A phenylalanine near the target's C-terminus offers a binder both an aromatic ring to pack against and a stretch of backbone to pair with. It belongs to a strand-rich site on a DUF4402 domain-containing protein from Cyclobacteriaceae, approached here with an 84-residue minibinder. Every structure and binding outcome described below is computed, not measured.

Target sequence: MSKKIFLILLFGFFALQTHAQSSSFSIKATAVVMENLQMITIRDLDLVSPAIVENTITVSPITSTYAGLFKILGSPNARVQINYTPRETLVEQNEGVGLVQAVYSLSAAPEDNQSASFLLTQGNADVTIGPMGEVFIWLGAELDVSQATQGNYVSEFVIEFEYM

Starting binder: DPKSVTVKYKQDPAKGTVTVSILVNFDGITFEFEFEIDPKSDNPVDVDVKVDPKKDGNKIEIDIEIIIKAKDPKFTIKPKPTIN

The two are predicted to dock like this:
């Protein structure tokens, strides 16, 4: 056999080994789309009805019937981070000179049971969505009205939440 | 054997889909994957991807997990105290 025939066979053998090294493969792919987070307001925070005591309006998220109530809808058993700015200076709606200092607070429970709710860490906290895909949040506040004038005060309380 | 993973994603509100493109270099082979996923919302999303390529003899298995979640939804509540 000539040397040319051996070179052709060797080249063909290298080509076959290269193709044999092209491994078979499989893919397992999953995609998980988390439920969109939604907020439903059940009851507004009432800062008008509570009494002023020593220049302070106090609404406990755990004990006060004046507390706001909303629920977060989302993926069952998922953890959600909540962020809000707890302190706000409120000004009178018609450009009055008075100021109200507000400190907001939140509590949470997996069911609509305010007295069993837990106070959340101020400003940034974690909650778990219940097995029914909801968690209840109560909104309380403490207002210092010592520098207030008569009038209506407006707050813009922003709450952000995202899956963890 | 060194590996690399590159992930890109694009949300198309007109189609209502998220396209996730994944390039994997593993065992001297380049794998390209493209997934089109219904995010169940027109809201902006974040996409997390985990890729785990494995070799068993002449077989390569690539496990891919794609997690799509909404970006920071924001809600405003407007308490209105009245001082008499």
């Amino acid at each position: 056999m000539s040397k040319k025939i051996f070179l052709i066979l060797l080249f063909g053998f290298f080509a076959l080994q290269t193709h044999a090294q092209s491994s078979s493969f499989s893919i397992k792919a999953t995609a998980v789309v988390m439920e969109n987070l939604q907020m439903i307001t059940i009851r507004d925070l009432d800062l008008v009805s509570p009494a002023i005591v020593e220049n302070t309006i106090t609404v406990s998220p755990i004990t006060s019937t004046y507390a706001g109530l909303f629920k977060i809808l989302g993926s069952p058993n998922a953890r959600v981070q909540i962020n809000y700015t707890p302190r706000e200076t409120l000004v009178e709606q018609n450009e009055g000179v008075g100021l109200v200092q507000a400190v907001y607070s939140l509590s949470a429970a997996p069911e609509d049971n305010q007295s069993a709710s837990f106070l959340l860490t101020q400003g940034n906290a974690d909650v778990t969505i219940g097995p029914m895909g909801e968690v209840f949040i109560w909104l309380g506040a403490e207002l210092d009205v010592s520098q207030a004038t008569q009038g209506n005060y407006v707050s813009e309380f922003v709450i952000e939440f995202e899956y963890m | 054997d060194p590996k690399s993973v590159t992930v890109k994603y694009k949300q198309d509100p007109a189609k209502g889909t998220v396209t996730v493109s994944i390039l994997v270099n593993f065992d001297g082979i380049t794998f390209e994957f493209e997934f089109e996923i219904d995010p169940k919302s027109d809201n902006p999303v974040d996409v997390d991807v985990k890729v785990d390529p494995k070799k068993d003899g002449n077989k390569i298995e690539i496990d891919i997990e794609i997690i799509i979640k909404a970006k920071d939804p924001k809600f405003t509540i407007k308490p209105k105290p009245t001082i008499n």

Mutations are always in the binder, and the residues they contact are the target's. Each mutant is made from, and compared with, the running best, initially the starting design.

Problem: What follows from changing isoleucine 67 to leucine and isoleucine 68 to valine in strand 5?

Solution: The pair is expected to hurt and is dropped. Ile67 only grazes target Val32 and Met34, while Ile68 hydrogen-bonds to their backbones and rests against Val33. The mutant cannot be placed reliably, but the shorter valine may loosen that packing.

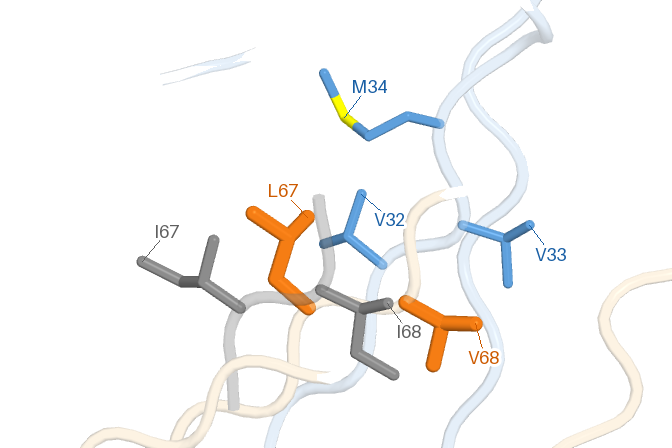
Isoleucine 67 to leucine and isoleucine 68 to valine, with old side chains gray, new ones orange, and target Val32, Val33 and Met34 blue. The close-ups each come from a single predicted structure, whose polar contacts are dashed; some don't hold up in repeat predictions, and the text doesn't count them.

Problem: How do lysine 74 to threonine and phenylalanine 75 to valine fare in strand 6?

Solution: They come out behind in the prediction. Lys74 forms a salt bridge with target Glu160, and Phe75 lies against Gln38, Met39 and Phe161. Losing either the charge or the ring could be responsible, and the modelled complex is too uncertain to say which.

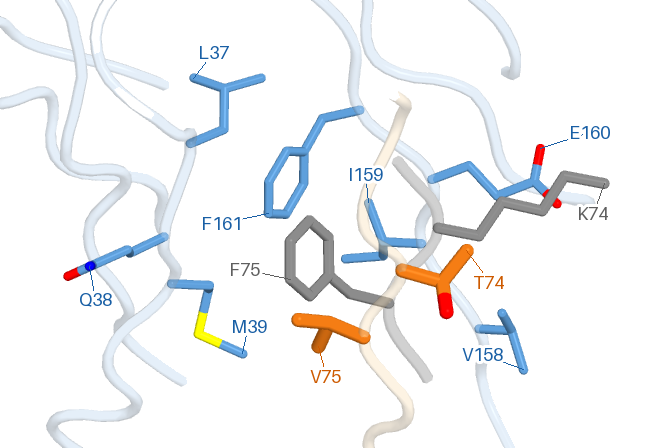
Lysine 74 to threonine and phenylalanine 75 to valine, with target Met39, Glu160 and Phe161.

Problem: What about isoleucine 67 to phenylalanine with isoleucine 68 to glycine?

Solution: This mutant is less likely to bind, by the model, and has no dependable bound position. Glycine removes the side chain that meets target Val33 and generally destabilizes strands, although the bulky ring at 67 could also contribute.

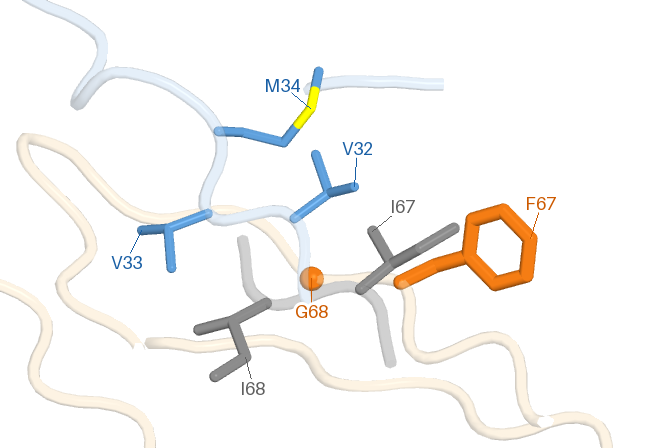
Isoleucine 67 to phenylalanine and isoleucine 68 to glycine, laid onto the earlier pose beside target Val32, Val33 and Met34.

Problem: What is the effect of phenylalanine 75 to tyrosine and proline 79 to asparagine?

Solution: They are predicted to impair binding. Pro79, in a loop, sits against target Leu45, Tyr104 and Ser155, and Phe75 also has largely nonpolar partners. The new contacts are unresolved, but both mutations add polar groups that may be costly to bury.

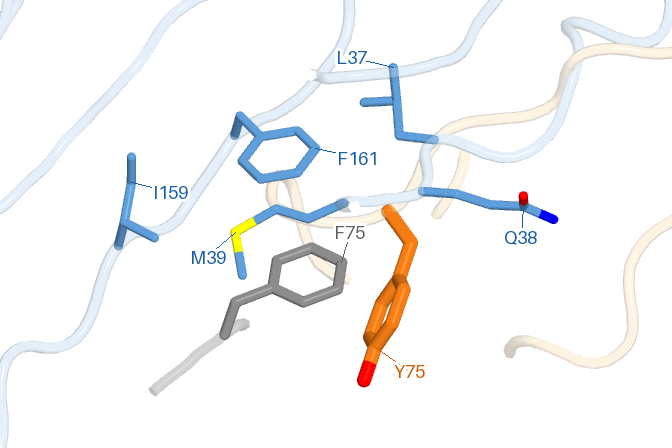
Phenylalanine 75 to tyrosine, superimposed on the earlier pose with target Gln38, Met39 and Phe161.

Problem: How does strand 6 respond to lysine 74 to histidine and threonine 76 to tyrosine?

Solution: The changes are expected to reduce affinity. Histidine, usually uncharged, is probably a poor substitute in the salt bridge to target Glu160, and tyrosine may crowd the spot where Thr76 meets Glu156. No trustworthy complex emerges to check either idea.

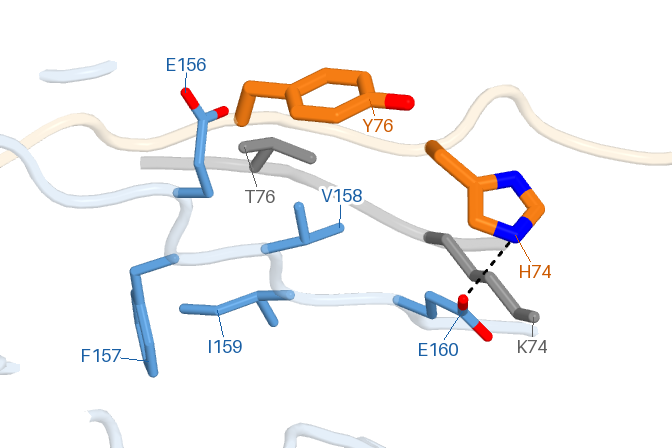
Lysine 74 to histidine and threonine 76 to tyrosine, along target Glu156 through Glu160.

Problem: What happens with phenylalanine 31 to tyrosine and lysine 69 to glutamine?

Solution: The prediction puts this mutant behind, with its placement uncertain. Phe31 in strand 3 touches target Phe25, while Lys69 in strand 5 lies along Met34 and Tyr163. Either the added hydroxyl or the loss of lysine's long hydrocarbon stem might disturb this packing.

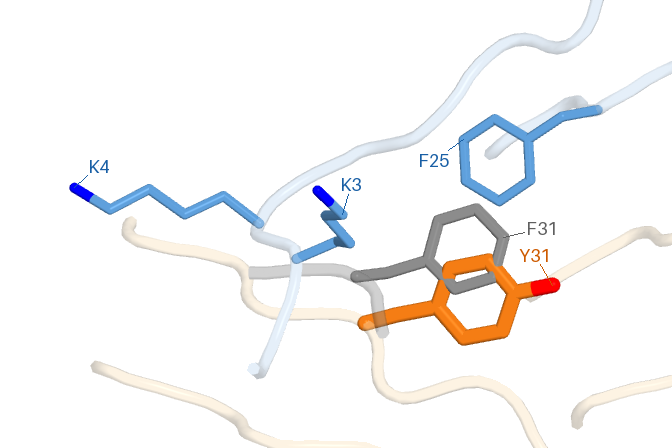
Phenylalanine 31 to tyrosine, with target Lys3, Lys4 and Phe25.

Problem: What do isoleucine 37 to phenylalanine and proline 79 to phenylalanine do?

Solution: They are expected to hurt, so the starting design remains the running best. Ile37 in strand 3 meets target Ala31, and Pro79 fits against Leu45 and Tyr104. The model finds no convincing arrangement, perhaps because one ring or both are too large.

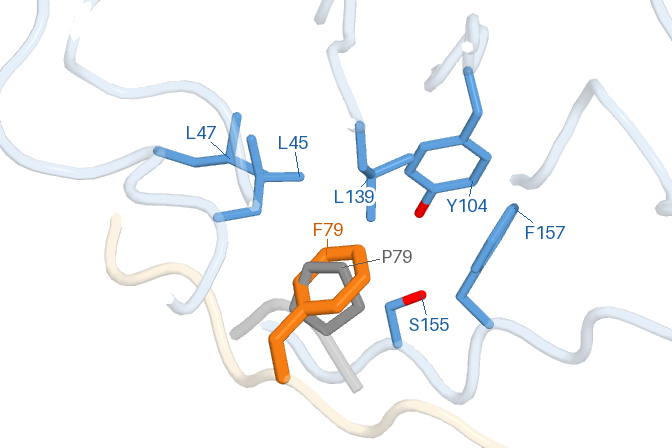
Proline 79 to phenylalanine, among target Leu45, Tyr104, Ser155 and Phe157.

Problem: How do alanine 70 to proline and threonine 82 to isoleucine compare?

Solution: They come out far ahead in the prediction and give the new running best. In strand 5, Ala70 only brushes target Asn36, whereas Pro70 packs against Met34, Asn36 and Tyr163. In strand 7, Ile82 gives up threonine's hydrogen bond to Asn152 but stays against Val48, a natural partner for a nonpolar side chain. Binder Phe33 and Ile62 also gain contact with target Phe25. Added packing and a stiffer backbone are plausible causes, though neither mutation is tested alone.

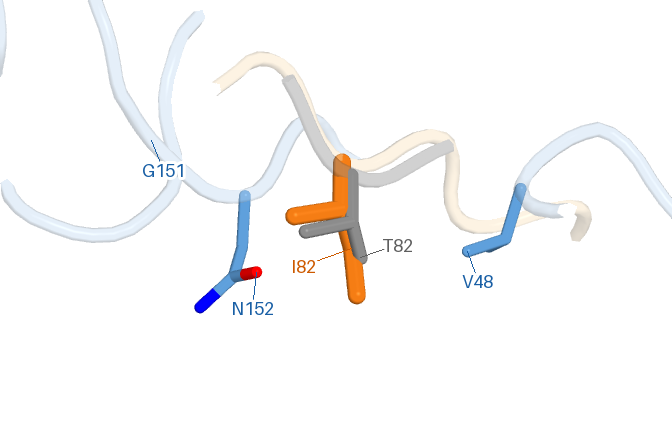
Threonine 82 to isoleucine, beside target Val48, Gly151 and Asn152.

Problem: What comes of proline 73 to glutamine and proline 81 to leucine?

Solution: The pair is predicted to improve binding and is carried forward. Gln73 in strand 6 keeps its contact with target Leu37 and its backbone bond to Phe161, but loses packing on the latter. Leu81 in strand 7 retains Leu47 and Tyr153 while trading Leu90 and Leu143 for Ile57 and Val100. Its longer reach may suit this hydrophobic patch, although contacts shift elsewhere too.

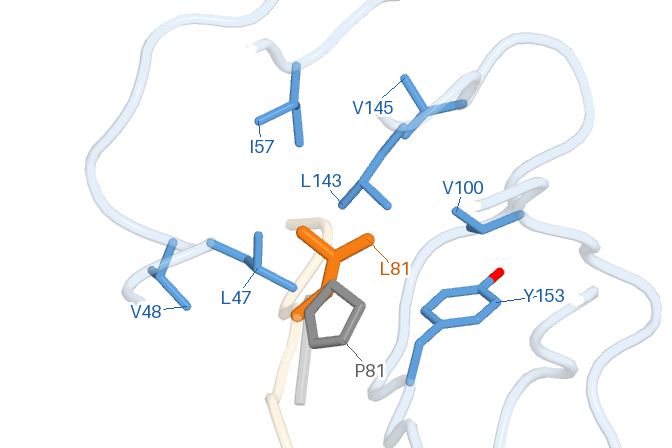
Proline 81 to leucine, among target Leu47, Ile57, Val100 and Tyr153.

Problem: Where do lysine 74 to threonine and proline 79 to valine leave the design?

Solution: It comes out about level in the prediction, and the running best stands. Lys74 now rests on target Glu160 without a salt bridge, so threonine's fainter contact may cost little. Val79 preserves the backbone bond to Ser155 and leans on Tyr104 instead of Leu45, Ser155 and Phe157. A compact nonpolar residue seems acceptable there.

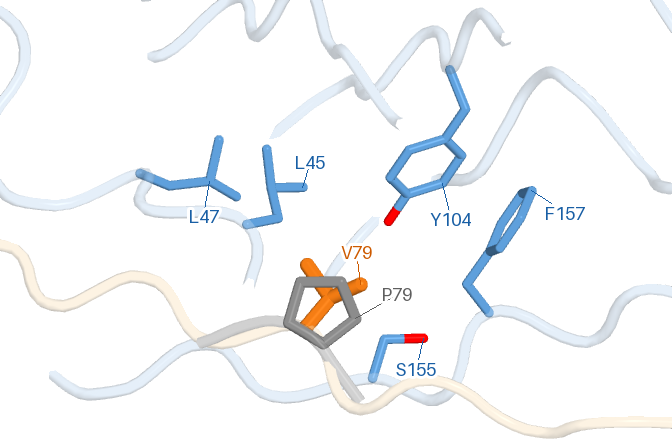
Proline 79 to valine, with target Leu45, Tyr104, Ser155 and Phe157.

Problem: What about lysine 74 to arginine with phenylalanine 75 to tyrosine?

Solution: This mutant is far less likely to bind, by the model, and yields no reliable complex. Arginine preserves the charge near target Glu160, so suspicion falls on the hydroxyl added where Phe75 meets Leu37, Gln38, Met39 and Phe161. Both mutants with Tyr75 fall behind, though neither isolates it.

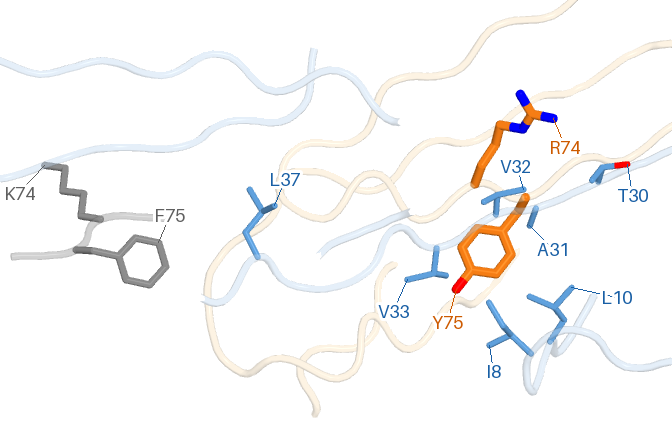
Lysine 74 to arginine and phenylalanine 75 to tyrosine, laid onto the earlier pose, with target Thr30 through Val33 and Leu37.

Problem: How do phenylalanine 75 to valine and proline 79 to asparagine behave together?

Solution: They are expected to reduce affinity and are set aside. Both positions keep their backbone hydrogen bonds, but Val75 loses target Leu37 and Gln38, and Asn79 no longer packs against Ser155 or Phe157. Binder Ile77 also loses target Leu139. Strand pairing apparently needs support from the side chains.

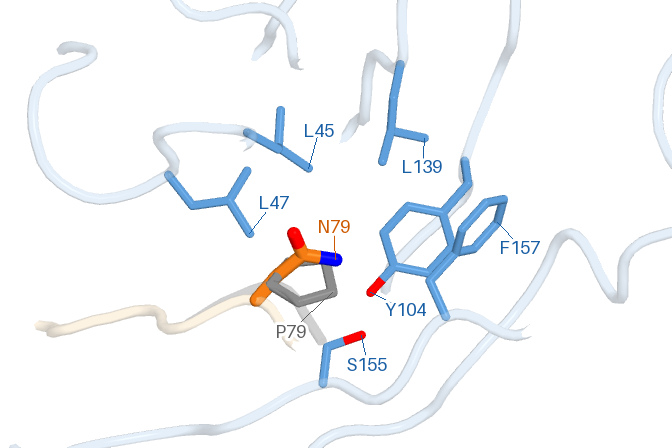
Proline 79 to asparagine, near target Leu45, Leu139, Ser155 and Phe157.

Problem: What results from lysine 69 to tryptophan and isoleucine 83 to asparagine?

Solution: They are predicted to impair binding severely. Lys69 lies against target Met34 and Tyr163, and Ile83 in strand 7 against Thr149, Gln150 and Tyr153. Tryptophan may be too bulky or asparagine too polar, but the mutant's own contacts cannot be read with confidence.

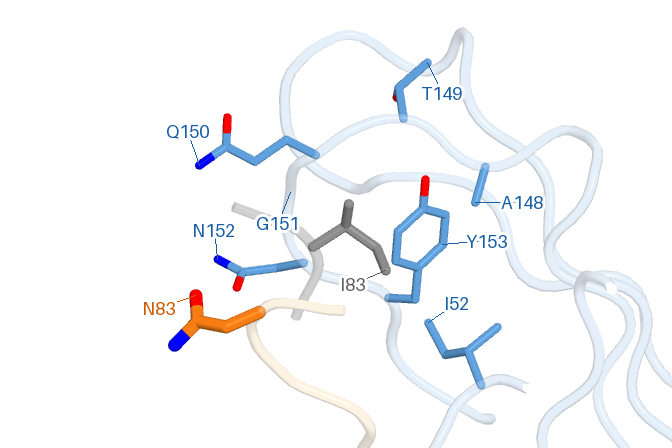
Isoleucine 83 to asparagine, with target Thr149, Gln150 and Tyr153.

Problem: What is the effect of glutamate 34 to glutamine and isoleucine 60 to histidine?

Solution: Predicted binding is essentially unchanged, and neither is kept. Glu34 in strand 3 touches target Phe13, whereas Gln34 just skims Leu9. His60 in strand 5 makes the same backbone bonds to Ser24 and Ser26 as isoleucine, which may explain why the swap matters little.

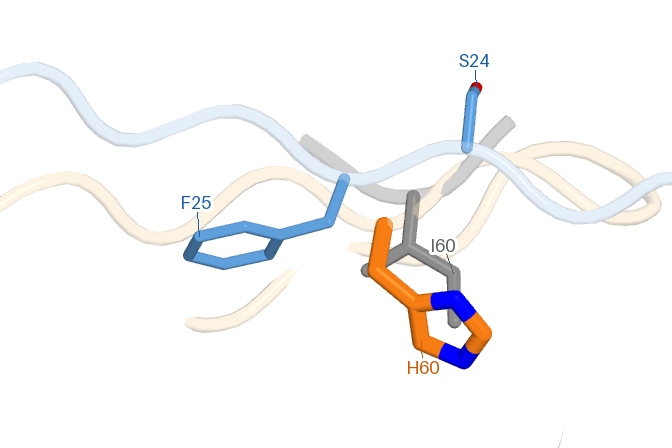
Isoleucine 60 to histidine, beside target Ser24 and Phe25.

Problem: How do isoleucine 67 to leucine and aspartate 72 to proline fare?

Solution: They are expected to enhance affinity, and the mutant becomes the running best. Leu67 adds target Val32 to the existing contact with Met34. In the loop, Asp72 holds a negative charge close to target Glu162, whereas neutral Pro72 packs against Glu160 and Glu162. Relief of that repulsion and the new packing may outweigh binder Pro70's loss of target Met34 and Asn36. The earlier setback with Leu67 may therefore reflect Val68, though the backgrounds differ.

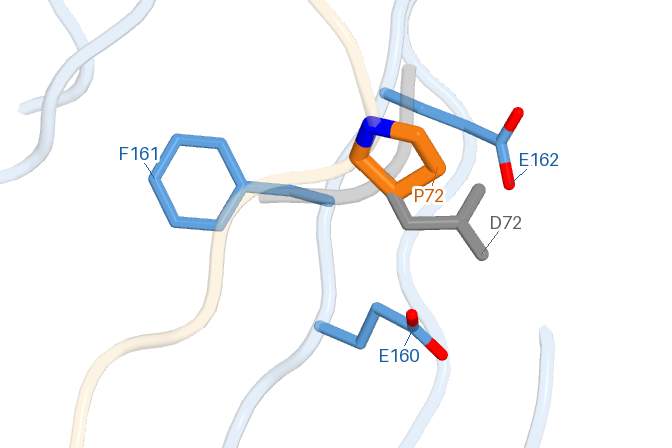
Aspartate 72 to proline, beside target Glu160, Phe161 and Glu162.

This mutant is the best design overall and comes out far ahead of the start in the prediction. It carries Leu67, Pro70, Pro72, Gln73, Leu81 and Ile82, and its interface is modelled with confidence.

Final binder: DPKSVTVKYKQDPAKGTVTVSILVNFDGITFEFEFEIDPKSDNPVDVDVKVDPKKDGNKIEIDIEILIKPKPQKFTIKPKLIIN

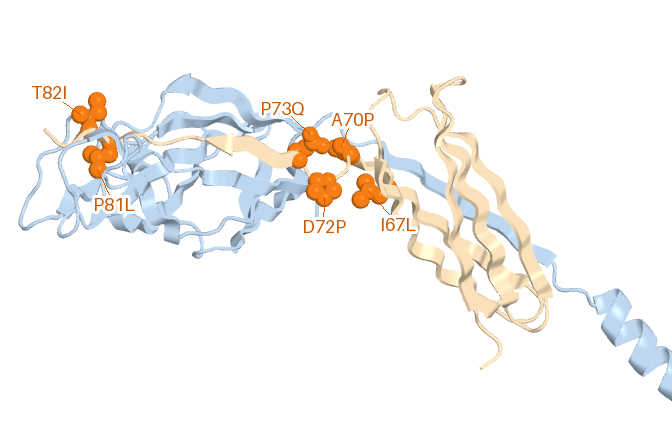
The final complex, with the target pale blue, the binder pale orange, and side chains that differ from the start as orange spheres.

The predictions favor a binder that pairs its backbone with the target's strands. Binder residues 58 to 68 run along target Ser24 to Met34, and residues 73 to 83 run from target Phe161 back to Gly151. Nonpolar side chains support the first stretch: binder Phe31, Phe33 and Phe35 cover target Phe25, Ile27 and Ala29, and binder Ile68 meets target Val33. Along the second, the favored binder has phenylalanine at 75, isoleucine at 77, a compact proline or valine at 79, and aliphatic residues at 81 to 83. Between the stretches, prolines at 70 and 72 suit the surface around target Tyr163 and Glu162.

Because the mutations come in pairs, single-position preferences remain inferences. With that caution, the predictions favor avoiding a negative charge beside target Glu162 and, in the binder, a smaller residue at 68, glutamine or tryptophan in place of Lys69, tyrosine or valine at 75, a large ring at 79, and asparagine at 79 or 83.